# Substitutions in an antibody Fv against a DUF2190 family protein

The binder covers a surface of loops and short stretches of strand on a DUF2190 family protein from Negativicutes. Small residues dominate this patch, with a few charged side chains among them.

Target sequence: MATAKYIQRGETIDYTPQNDTGYLEVVPLASCIGVATEAIEKGKTGAVSLVGVYELPAATGLAIDVGDAVYWSKSDSCINKTAASNTPAGIAVAAKAEAGTTVLVKIG

Starting Fv: VH: QVQLVQSGAEVKKPGSSVKVSCKASGYTFTSYPIHWVRQAPGQGLEWIGVIVPYDDYIAYNQKFKGRATITADKSTSTAYMELSSLRSEDTAVYYCARLSYNEDDGYQAMDVWGQGTLVTVSS VL: QIQLTQSPSSLSASVGDRVTITCSASSSINSIYWYQQKPGKAPKAWIYKTSILASGVPSRFSGSGSGTDYTLTISSLQPEDFATYYCQQRPYLIATFGGGTKVEIK

Predicted structure:
């Protein structure tokens, strides 16, 4: 029977970006997003958080309710509510008015 | 109907300023960003900047920083773009455009444009 | 800041020809938008997120690409397709346009 080996708590991972990544920049991964906890030069390894509540850019003209599943649009560099072609980001933990430019997202 | 209606054509001398207006109707003005884009005769589109009227977030193309001033008046649903220290190369049609969100397909685009305002700078 | 280079800057083609316009970014980007502009008119949104056609755009138009290289293709050029086409890259609330490609019908 295959067994698991404990490595770490899993709140932060090591990540090596293909482009310079700024402090608190959203890092889209295959099925989730992270947030860089430090500036990371292209090709260097740095820390990316997979947990927490972050204030993230969000699509204008879109109201978001508490508990909504939200997604990161790589092409628009913001949060929206459309799953197709976007990366799952987590859930909204506060309401965003239609006019708002940011939303509070629990990632992870 | 969603509309953006711009102020009329202007003729200006070098060194002066111009202020173009963009009046929005048919939607909640504060809910959507207004972008400003210009086009010199025979040339391509050039982005000037954006305002989000809800919270007065403003960003400029670095080329125009220090010369362009974008504002909005929520009470009249009108955005403004002022360009100072005008030169002959500032002769262009100036457009405002609304950044809209399509919830079904999850995209944003400049899909509502004003009719354009010709600004001519000549001595 | 990303630069977008469109190629060719202009072209002439016959009705029925397949036309391909390219948009190259100075570094890798995630998507682009296309606008059509006819003389004396404001631009119209034409293709969203690389490949999604705007409402009313004929199916002879298509978009594709990834990384630094993006294309707009007209499978069979029609007289009404005479226009200038612009690509656009738009990270959150910031925009950059390509230089445009003018399509002329012979």
């Amino acid at each position: 029977m295959a067994t698991a080996k404990y490595i770490q708590r899993g709140e932060t991972i090591d990540y090596t970006p293909q482009n310079d990544t700024g402090y608190l920049e959203v890092v889209p991964l295959a099925s989730c997003i992270g947030v860089a906890t430090e500036a990371i030069e292209k090709g260097k390894t740095g820390a990316v958080s997979l947990v927490g509540v972050y204030e993230l850019p969000a699509a204008t003209g879109l109201a978001i309710d508490v508990g909504d599943a939200v997604y990161w649009s790589k092409s628009d560099s913001c949060i929206n509510k459309t799953a197709a072609s976007n990366t799952p980001a987590g859930i909204a933990v506060a309401a965003k008015a239609e006019a708002g430019t940011t939303v509070l997202v629990k990632i992870g | 109907q969603v509309q953006l209606v711009q102020s009329g054509a202007e003729v200006k001398k070098p060194g002066s300023s111009v202020k173009v207006s963009c009046k929005a109707s048919g939607y909640t003005f504060t809910s959507y960003p207004i972008h400003w884009v210009r086009q010199a005769p025979g040339q391509g589109l050039e982005w000037i900047g954006v305002i989000v009227p809800y919270d007065d977030y403003i960003a400029y193309n670095q080329k125009f920083k220090g010369r362009a001033t974008i504002t909005a008046d929520k009470s009249t649903s009108t955005a403004y773009m002022e360009l100072s220290s005008l030169r002959s190369e500032d002769t262009a049609v100036y457009y405002c455009a609304r950044l809209s969100y399509n919830e079904d397909d999850g995209y944003q685009a400049m899909d509502v444009w004003g009719q354009g305002t010709l600004v001519t700078v000549s001595s | 800041q990303i630069q977008l280079t469109q190629s060719p800057s202009s072209l002439s083609a016959s009705v029925g020809d397949r036309v391909t316009i390219t948009c190259s970014a100075s570094s890798s980007i995630n998507s682009i938008y296309w606008y059509q502009q006819k003389p004396g008119k404001a631009p119209k949104a034409w293709i969203y997120k690389t490949s999604i056609l705007a409402s009313g755009v004929p199916s002879r138009f298509s978009g594709s690409g990834s990384g630094t290289d993006y294309t707009l293709t007209i499978s069979s050029l029609q007289p009404e397709d005479f226009a200038t086409y612009y690509c656009q890259q738009r990270p959150y609330l910031i925009a950059t346009f390509g230089g445009g490609t003018k399509v002329e019908i012979k």

Structures and effects alike come from a prediction model, and nothing is measured in the laboratory. Binder residues carry HC (heavy chain) or LC (light chain) and are numbered sequentially along each chain; unprefixed residues belong to the target. Each mutant is built on and compared with the parent, the best design so far.

## HC T30S

HC Thr30 only grazes Ala99. Against the parent, the substitution is predicted to leave binding about unchanged. Serine makes the same marginal contact, suggesting that the methyl group matters little. The parent stays.

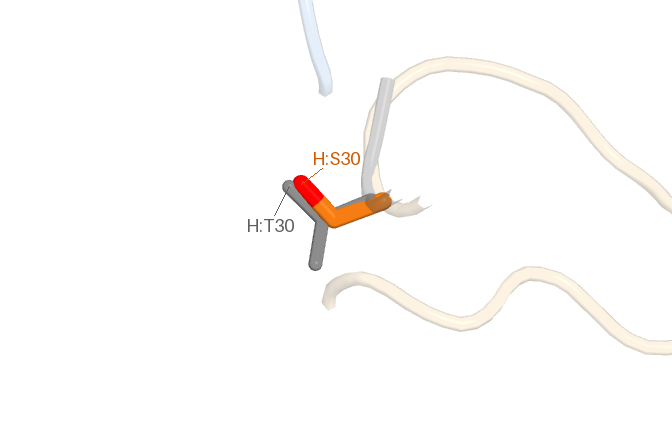
HC T30S, with the old side chain gray and the new orange; target residues, blue elsewhere, are too distant to appear. The close-ups each come from a single predicted structure, whose polar contacts are dashed; the text counts only contacts that most of the models share.

## HC S31N + LC N30Y

HC Ser31 hydrogen-bonds to Glu98 and the Gly61 backbone and touches Ala99, while LC Asn30 bonds to the Lys74 backbone. The pair improves predicted binding and is carried forward. HC Asn31 keeps the Gly61 bond and rests against Glu98, and LC Tyr30 lies against Lys74. Hydrogen bonds are lost at both sites, so the contacts do not explain the gain.

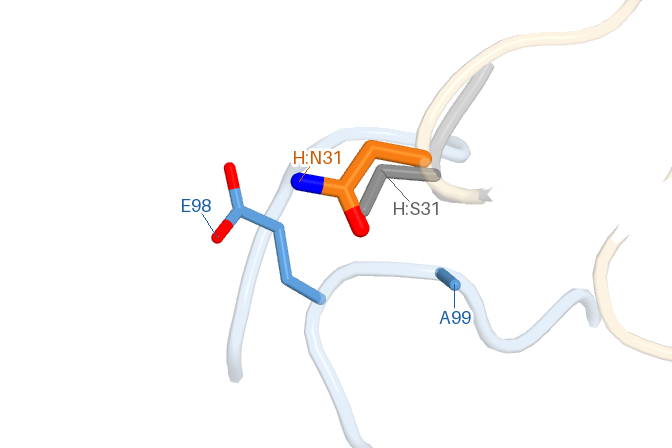
HC S31N beside Glu98 and Ala99.

## LC P91D

LC Pro91 lightly touches Asp76 and Ser77. When introduced into this binder, aspartate improves modelled binding, giving a new parent. It only brushes Ser77, and HC Tyr101 loses its bond to Thr82. Removing proline may relax the loop, but the contacts offer no clear reason.

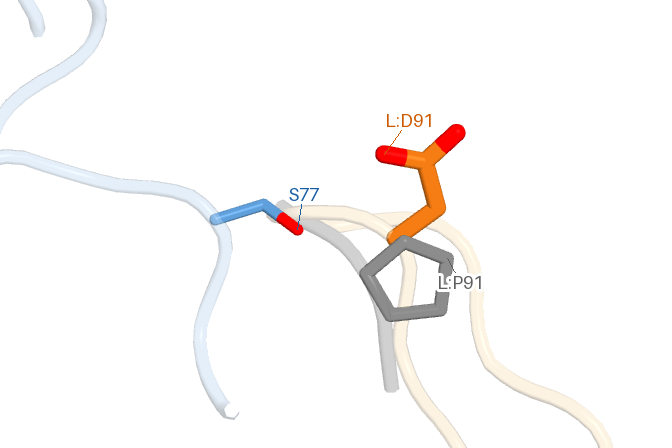
LC P91D beside Ser77.

## HC N102D + LC Y92F

HC Asn102 has no stable contact; LC Tyr92 sits against Pro57, Ala58 and Cys78 and bonds to the Ala58 and Thr101 backbones. In this mutant, the predicted interaction is preserved, and the parent stays. HC Asp102 remains unengaged. LC Phe92 exchanges those bonds for packing against Thr101 and a backbone bond with Asp76, possibly an even trade.

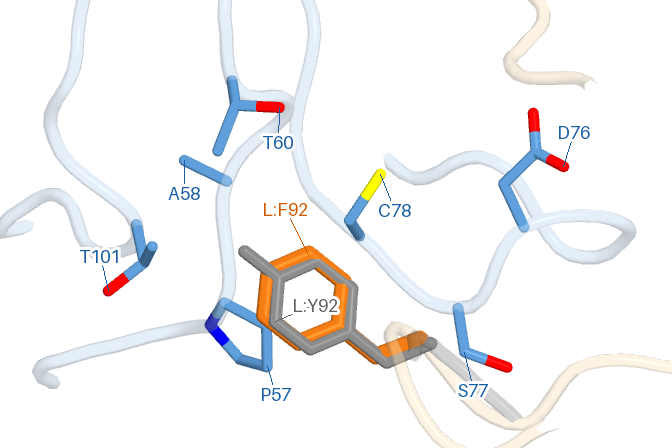
LC Y92F among Pro57, Ala58, Asp76, Cys78 and Thr101.

## HC Q108R + LC R90K + LC Y92F

HC Gln108 touches Ala59 and bonds to Thr60 and Asp76, LC Arg90 forms a salt bridge with Asp76, and LC Tyr92 bonds to Ala58 and Thr101. With all three replaced, binding rises in the model, and this mutant becomes the parent.

HC Arg108 disengages, LC Lys90 merely skims Ser75, and LC Phe92 repeats its earlier contacts. HC Val52, HC Tyr54 and HC Asp55 gain contacts with Thr60, Ala97 and Thr101, respectively, while HC Asn31 and HC Tyr32 loosen from Gly61. The interface appears to resettle, and no single substitution can be credited.

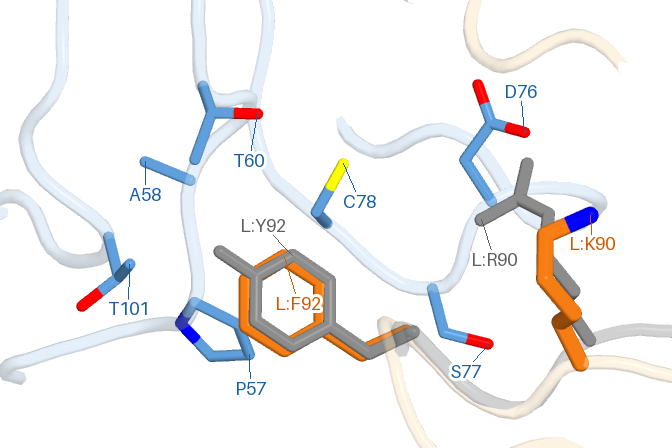
LC Y92F + LC R90K with Pro57, Ala58, Asp76, Cys78 and Thr101.

## HC Y107R + LC Y30D

HC Tyr107 hydrogen-bonds to Thr60 and, through a backbone contact, Asp76; LC Tyr30 lies against Lys74 and Ser75. Against the parent, the pair is predicted to make a far poorer binder and is dropped. HC Arg107 scarcely reaches Asp76, and LC Asp30 keeps only Lys74. Losing the link between two target loops plausibly hurts, even though HC Arg108 picks up contacts with both.

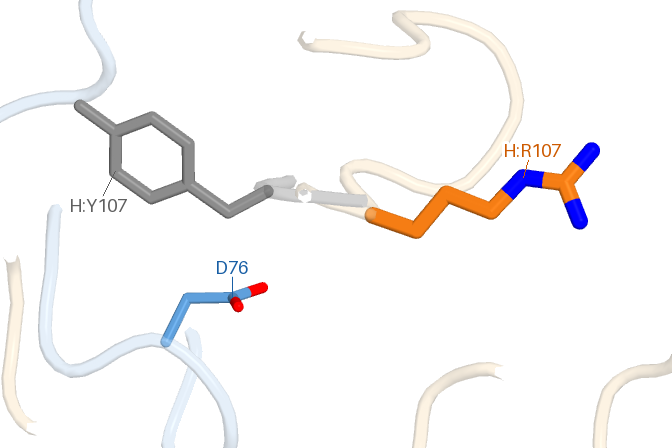
HC Y107R near Asp76, with the parent laid onto the new pose.

## HC N31S + LC Y30N + LC F92H

HC Asn31 grazes Thr60, Gly61, Glu98 and Ala99, LC Tyr30 covers Lys74 and Ser75, and LC Phe92 nestles among Pro57, Ala58, Cys78 and Thr101. The combination weakens predicted binding and is not kept. HC Ser31 stays marginal and LC Asn30 bonds to Lys74. LC His92 bonds to Ala58 but loses packing there and at Thr101, suggesting that a polar ring fits less well.

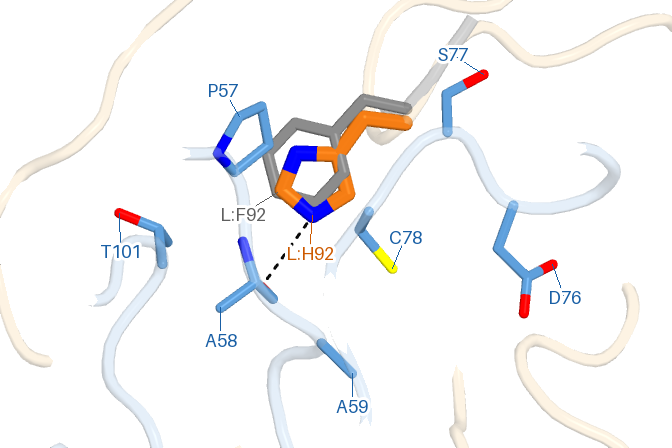
LC F92H among Pro57, Ala58, Ser77, Cys78 and Thr101.

## HC T30R + HC Y107F + LC S27Y

HC Thr30 and LC Ser27 brush Ala99 and Asn19, respectively, while HC Tyr107 links Thr60 and Asp76. When introduced together, the substitutions impair computed binding, so the parent stays. The peripheral contacts remain faint, and HC Phe107 loses the tyrosine's hydrogen bonds. The missing hydroxyl is the likeliest cause, though it is not isolated.

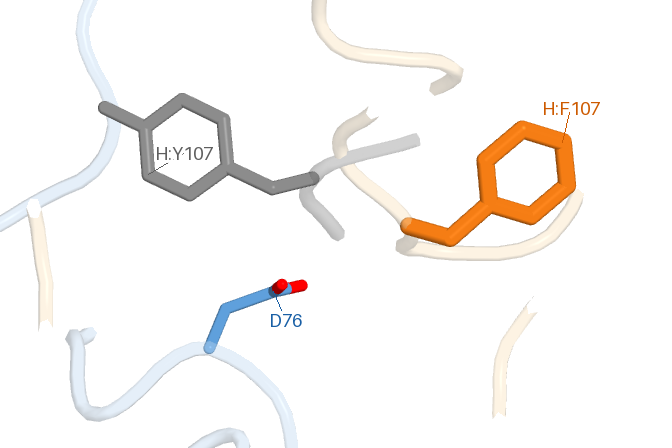
HC Y107F near Asp76, with the parent laid onto the new pose.

## HC T30F + HC V52R + LC S28N

HC Thr30 skims Ala99, HC Val52 fits against Thr60 and Thr101, and LC Ser28 makes a backbone bond with Asn19. In this mutant, the predicted interaction is greatly weakened, and the parent stays. The model finds no reliable placement, so new contacts cannot be read. Arginine may be too bulky for the valine's site.

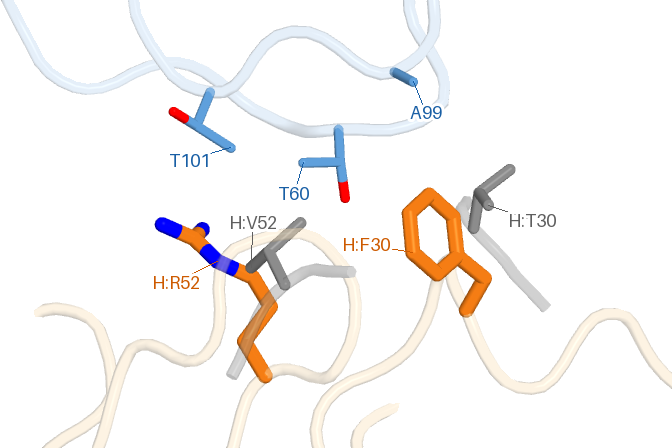
HC V52R + HC T30F with Thr60, Ala99 and Thr101.

## HC N31S + LC Y30N + LC F92Y

HC Asn31 is loosely engaged, LC Tyr30 covers Lys74 and Ser75, and LC Phe92 occupies the Pro57 site. With the starting residues restored, binding drops in the model, and the mutant is set aside. HC Ser31 regains its Gly61 bond, LC Asn30 touches Lys74, and LC Tyr92 again bonds to Ala58 and Thr101. Light-chain bonds to Asn19, Asp76 and Ser77 disappear, perhaps outweighing those gains.

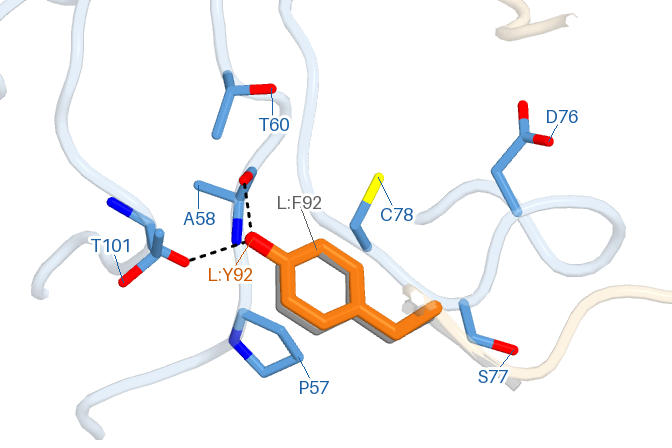
LC F92Y among Pro57, Ala58, Ser77, Cys78 and Thr101.

## HC N31S + LC F92Y

The loosely engaged HC Asn31 and the closely packed LC Phe92 revert while LC Tyr30 remains. Against the parent, this is predicted to give a much poorer binder, which is not kept. HC Ser31 makes the same faint contacts as asparagine, whereas LC Tyr92 trades Thr101 packing and the Asp76 bond for bonds to Ala58 and Thr101. This points to the added hydroxyl, although the earlier neutral mutant containing LC Y92F suggests that context matters.

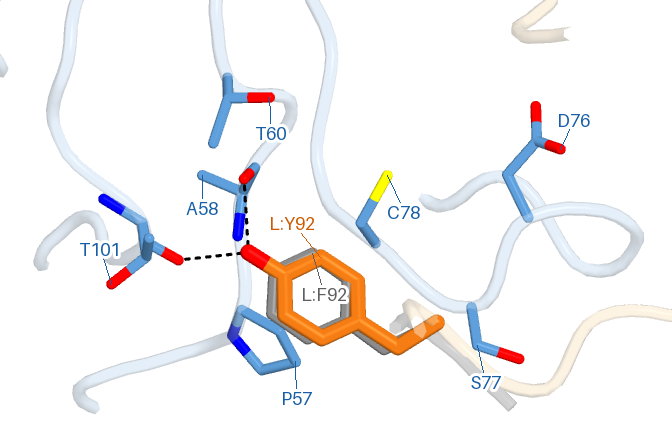
LC F92Y with Pro57, Ala58, Asp76 and Thr101.

## LC K90Y

LC Lys90 hardly contacts Ser75. The substitution sharply weakens predicted binding and is dropped. LC Tyr90 only grazes Ser75 and Ser77, but HC Tyr107 loses its bonds to Thr60 and Asp76. The bulky ring probably disturbs that heavy-chain loop.

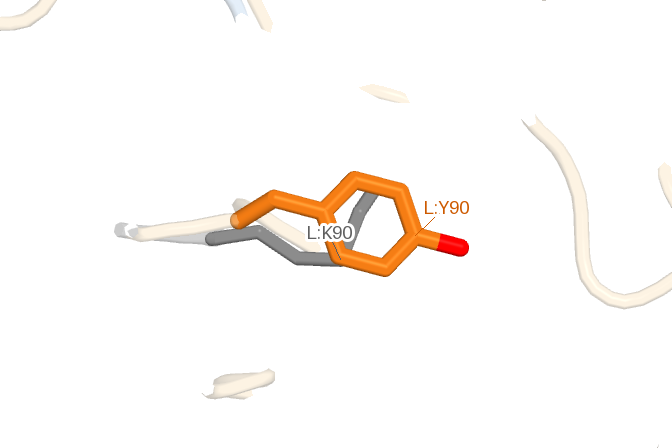
LC K90Y, with no target residue near enough to draw.

## HC Y101F

HC Tyr101 rests against Ala59. When introduced here, phenylalanine impairs modelled binding, and the parent stays. The ring shifts to Gly61 and Leu62, and HC Tyr107 again loses its hydrogen bonds. The cost may therefore be indirect, and a new bond from HC Arg108 to Thr60 apparently fails to offset it.

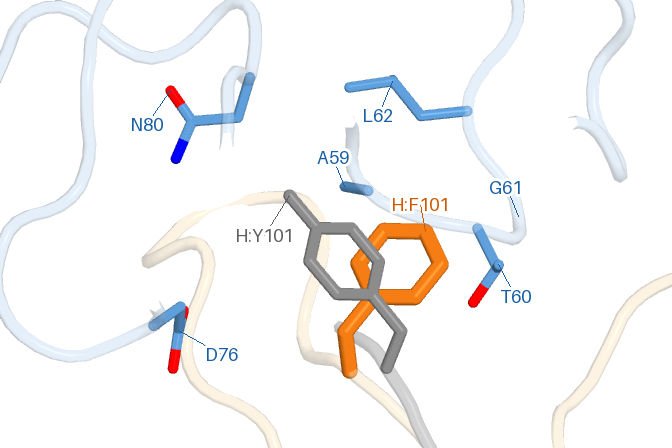
HC Y101F with Ala59, Thr60, Gly61 and Leu62.

## LC S28T + LC F92T

LC Ser28 bonds to Asn19, and LC Phe92 contacts Pro57, Ala58, Cys78 and Thr101. In this mutant, the computed interaction is much weaker, and the parent stays. No dependable binding geometry emerges. Threonine is plausibly too small to replace the ring, though LC S28T may contribute.

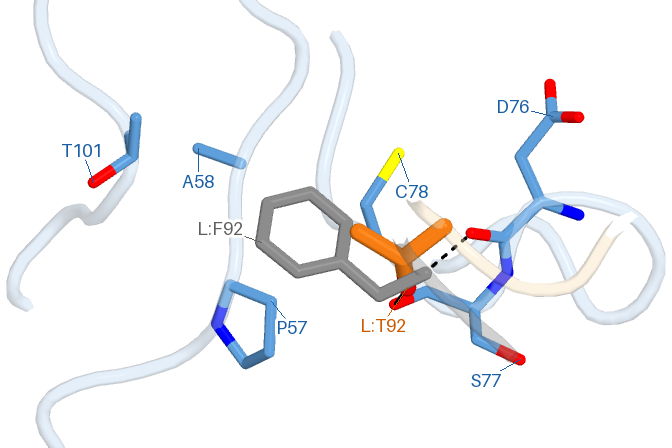
LC F92T among Pro57, Ala58, Cys78 and Thr101.

## HC N31D + HC D55G + LC S31F

HC Asn31 lies near Glu98, HC Asp55 bonds to the side chain and backbone of Thr101, and LC Ser31 brushes Ser75. With these replaced, binding falls steeply in the model, and the mutant is discarded. HC Asp31 puts negative charge beside Glu98, and HC Gly55 loses Thr101. Both probably hurt, despite new packing of LC Phe31 against Lys74 and Ser75.

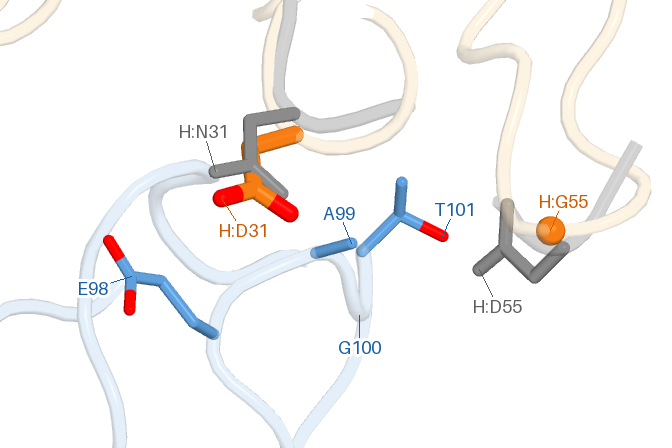
HC N31D + HC D55G with Glu98, Ala99, Gly100 and Thr101.

## HC D55Y + HC E103D + LC S27A

HC Asp55 holds Thr101, HC Glu103 touches Leu62 and makes a backbone bond with Thr82, and LC Ser27 grazes Asn19. Against the parent, the combination is predicted to bind less well and is not kept. HC Tyr55 lies against Ala99 and Gly100, HC Asp103 keeps only Thr82, and LC Ala27 disengages. The new ring packing seems not to repay the lost Thr101 and Leu62 contacts.

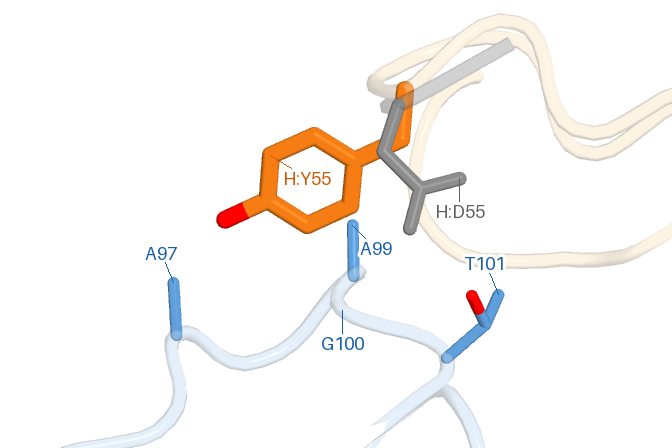
HC D55Y with Ala97, Ala99, Gly100 and Thr101.

## What the predictions favor

The best design carries HC S31N + HC Q108R + LC N30Y + LC R90K + LC P91D + LC Y92F. It is predicted to bind far better than the start, with a confidently modelled interface.

Final Fv: VH: QVQLVQSGAEVKKPGSSVKVSCKASGYTFTNYPIHWVRQAPGQGLEWIGVIVPYDDYIAYNQKFKGRATITADKSTSTAYMELSSLRSEDTAVYYCARLSYNEDDGYRAMDVWGQGTLVTVSS VL: QIQLTQSPSSLSASVGDRVTITCSASSSIYSIYWYQQKPGKAPKAWIYKTSILASGVPSRFSGSGSGTDYTLTISSLQPEDFATYYCQQKDFLIATFGGGTKVEIK

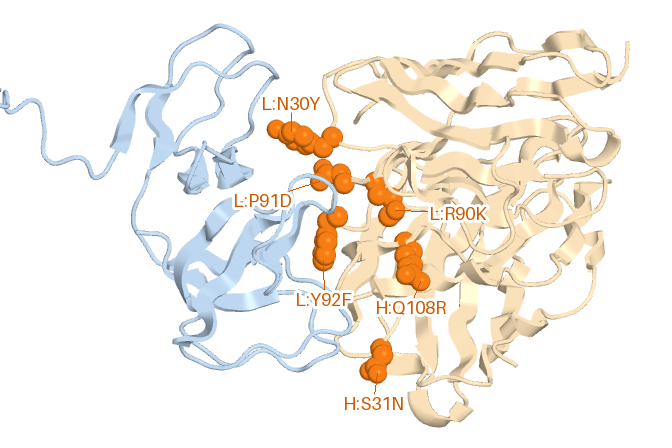
The final complex, with the target pale blue, the binder pale orange and the substituted side chains as orange spheres.

In this setting, the predictions favor a nonpolar aromatic ring at LC 92 against Pro57, Ala58, Cys78 and Thr101, and a tyrosine at HC 107 linking Thr60 and Asp76. Thr101 appears best served by a short hydrogen-bond acceptor at HC 55 and a compact hydrophobic residue at HC 52. These preferences are inferred from combined substitutions. Single substitutions support aspartate over proline at LC 91, which finally bonds to Ser77, tyrosine over phenylalanine at HC 101, and lysine over tyrosine at LC 90.

The predictions argue against negative charge near Glu98, a long charged side chain at HC 52, small or polar residues at LC 92, and changes that dislodge HC Tyr107, even from positions that scarcely meet the target.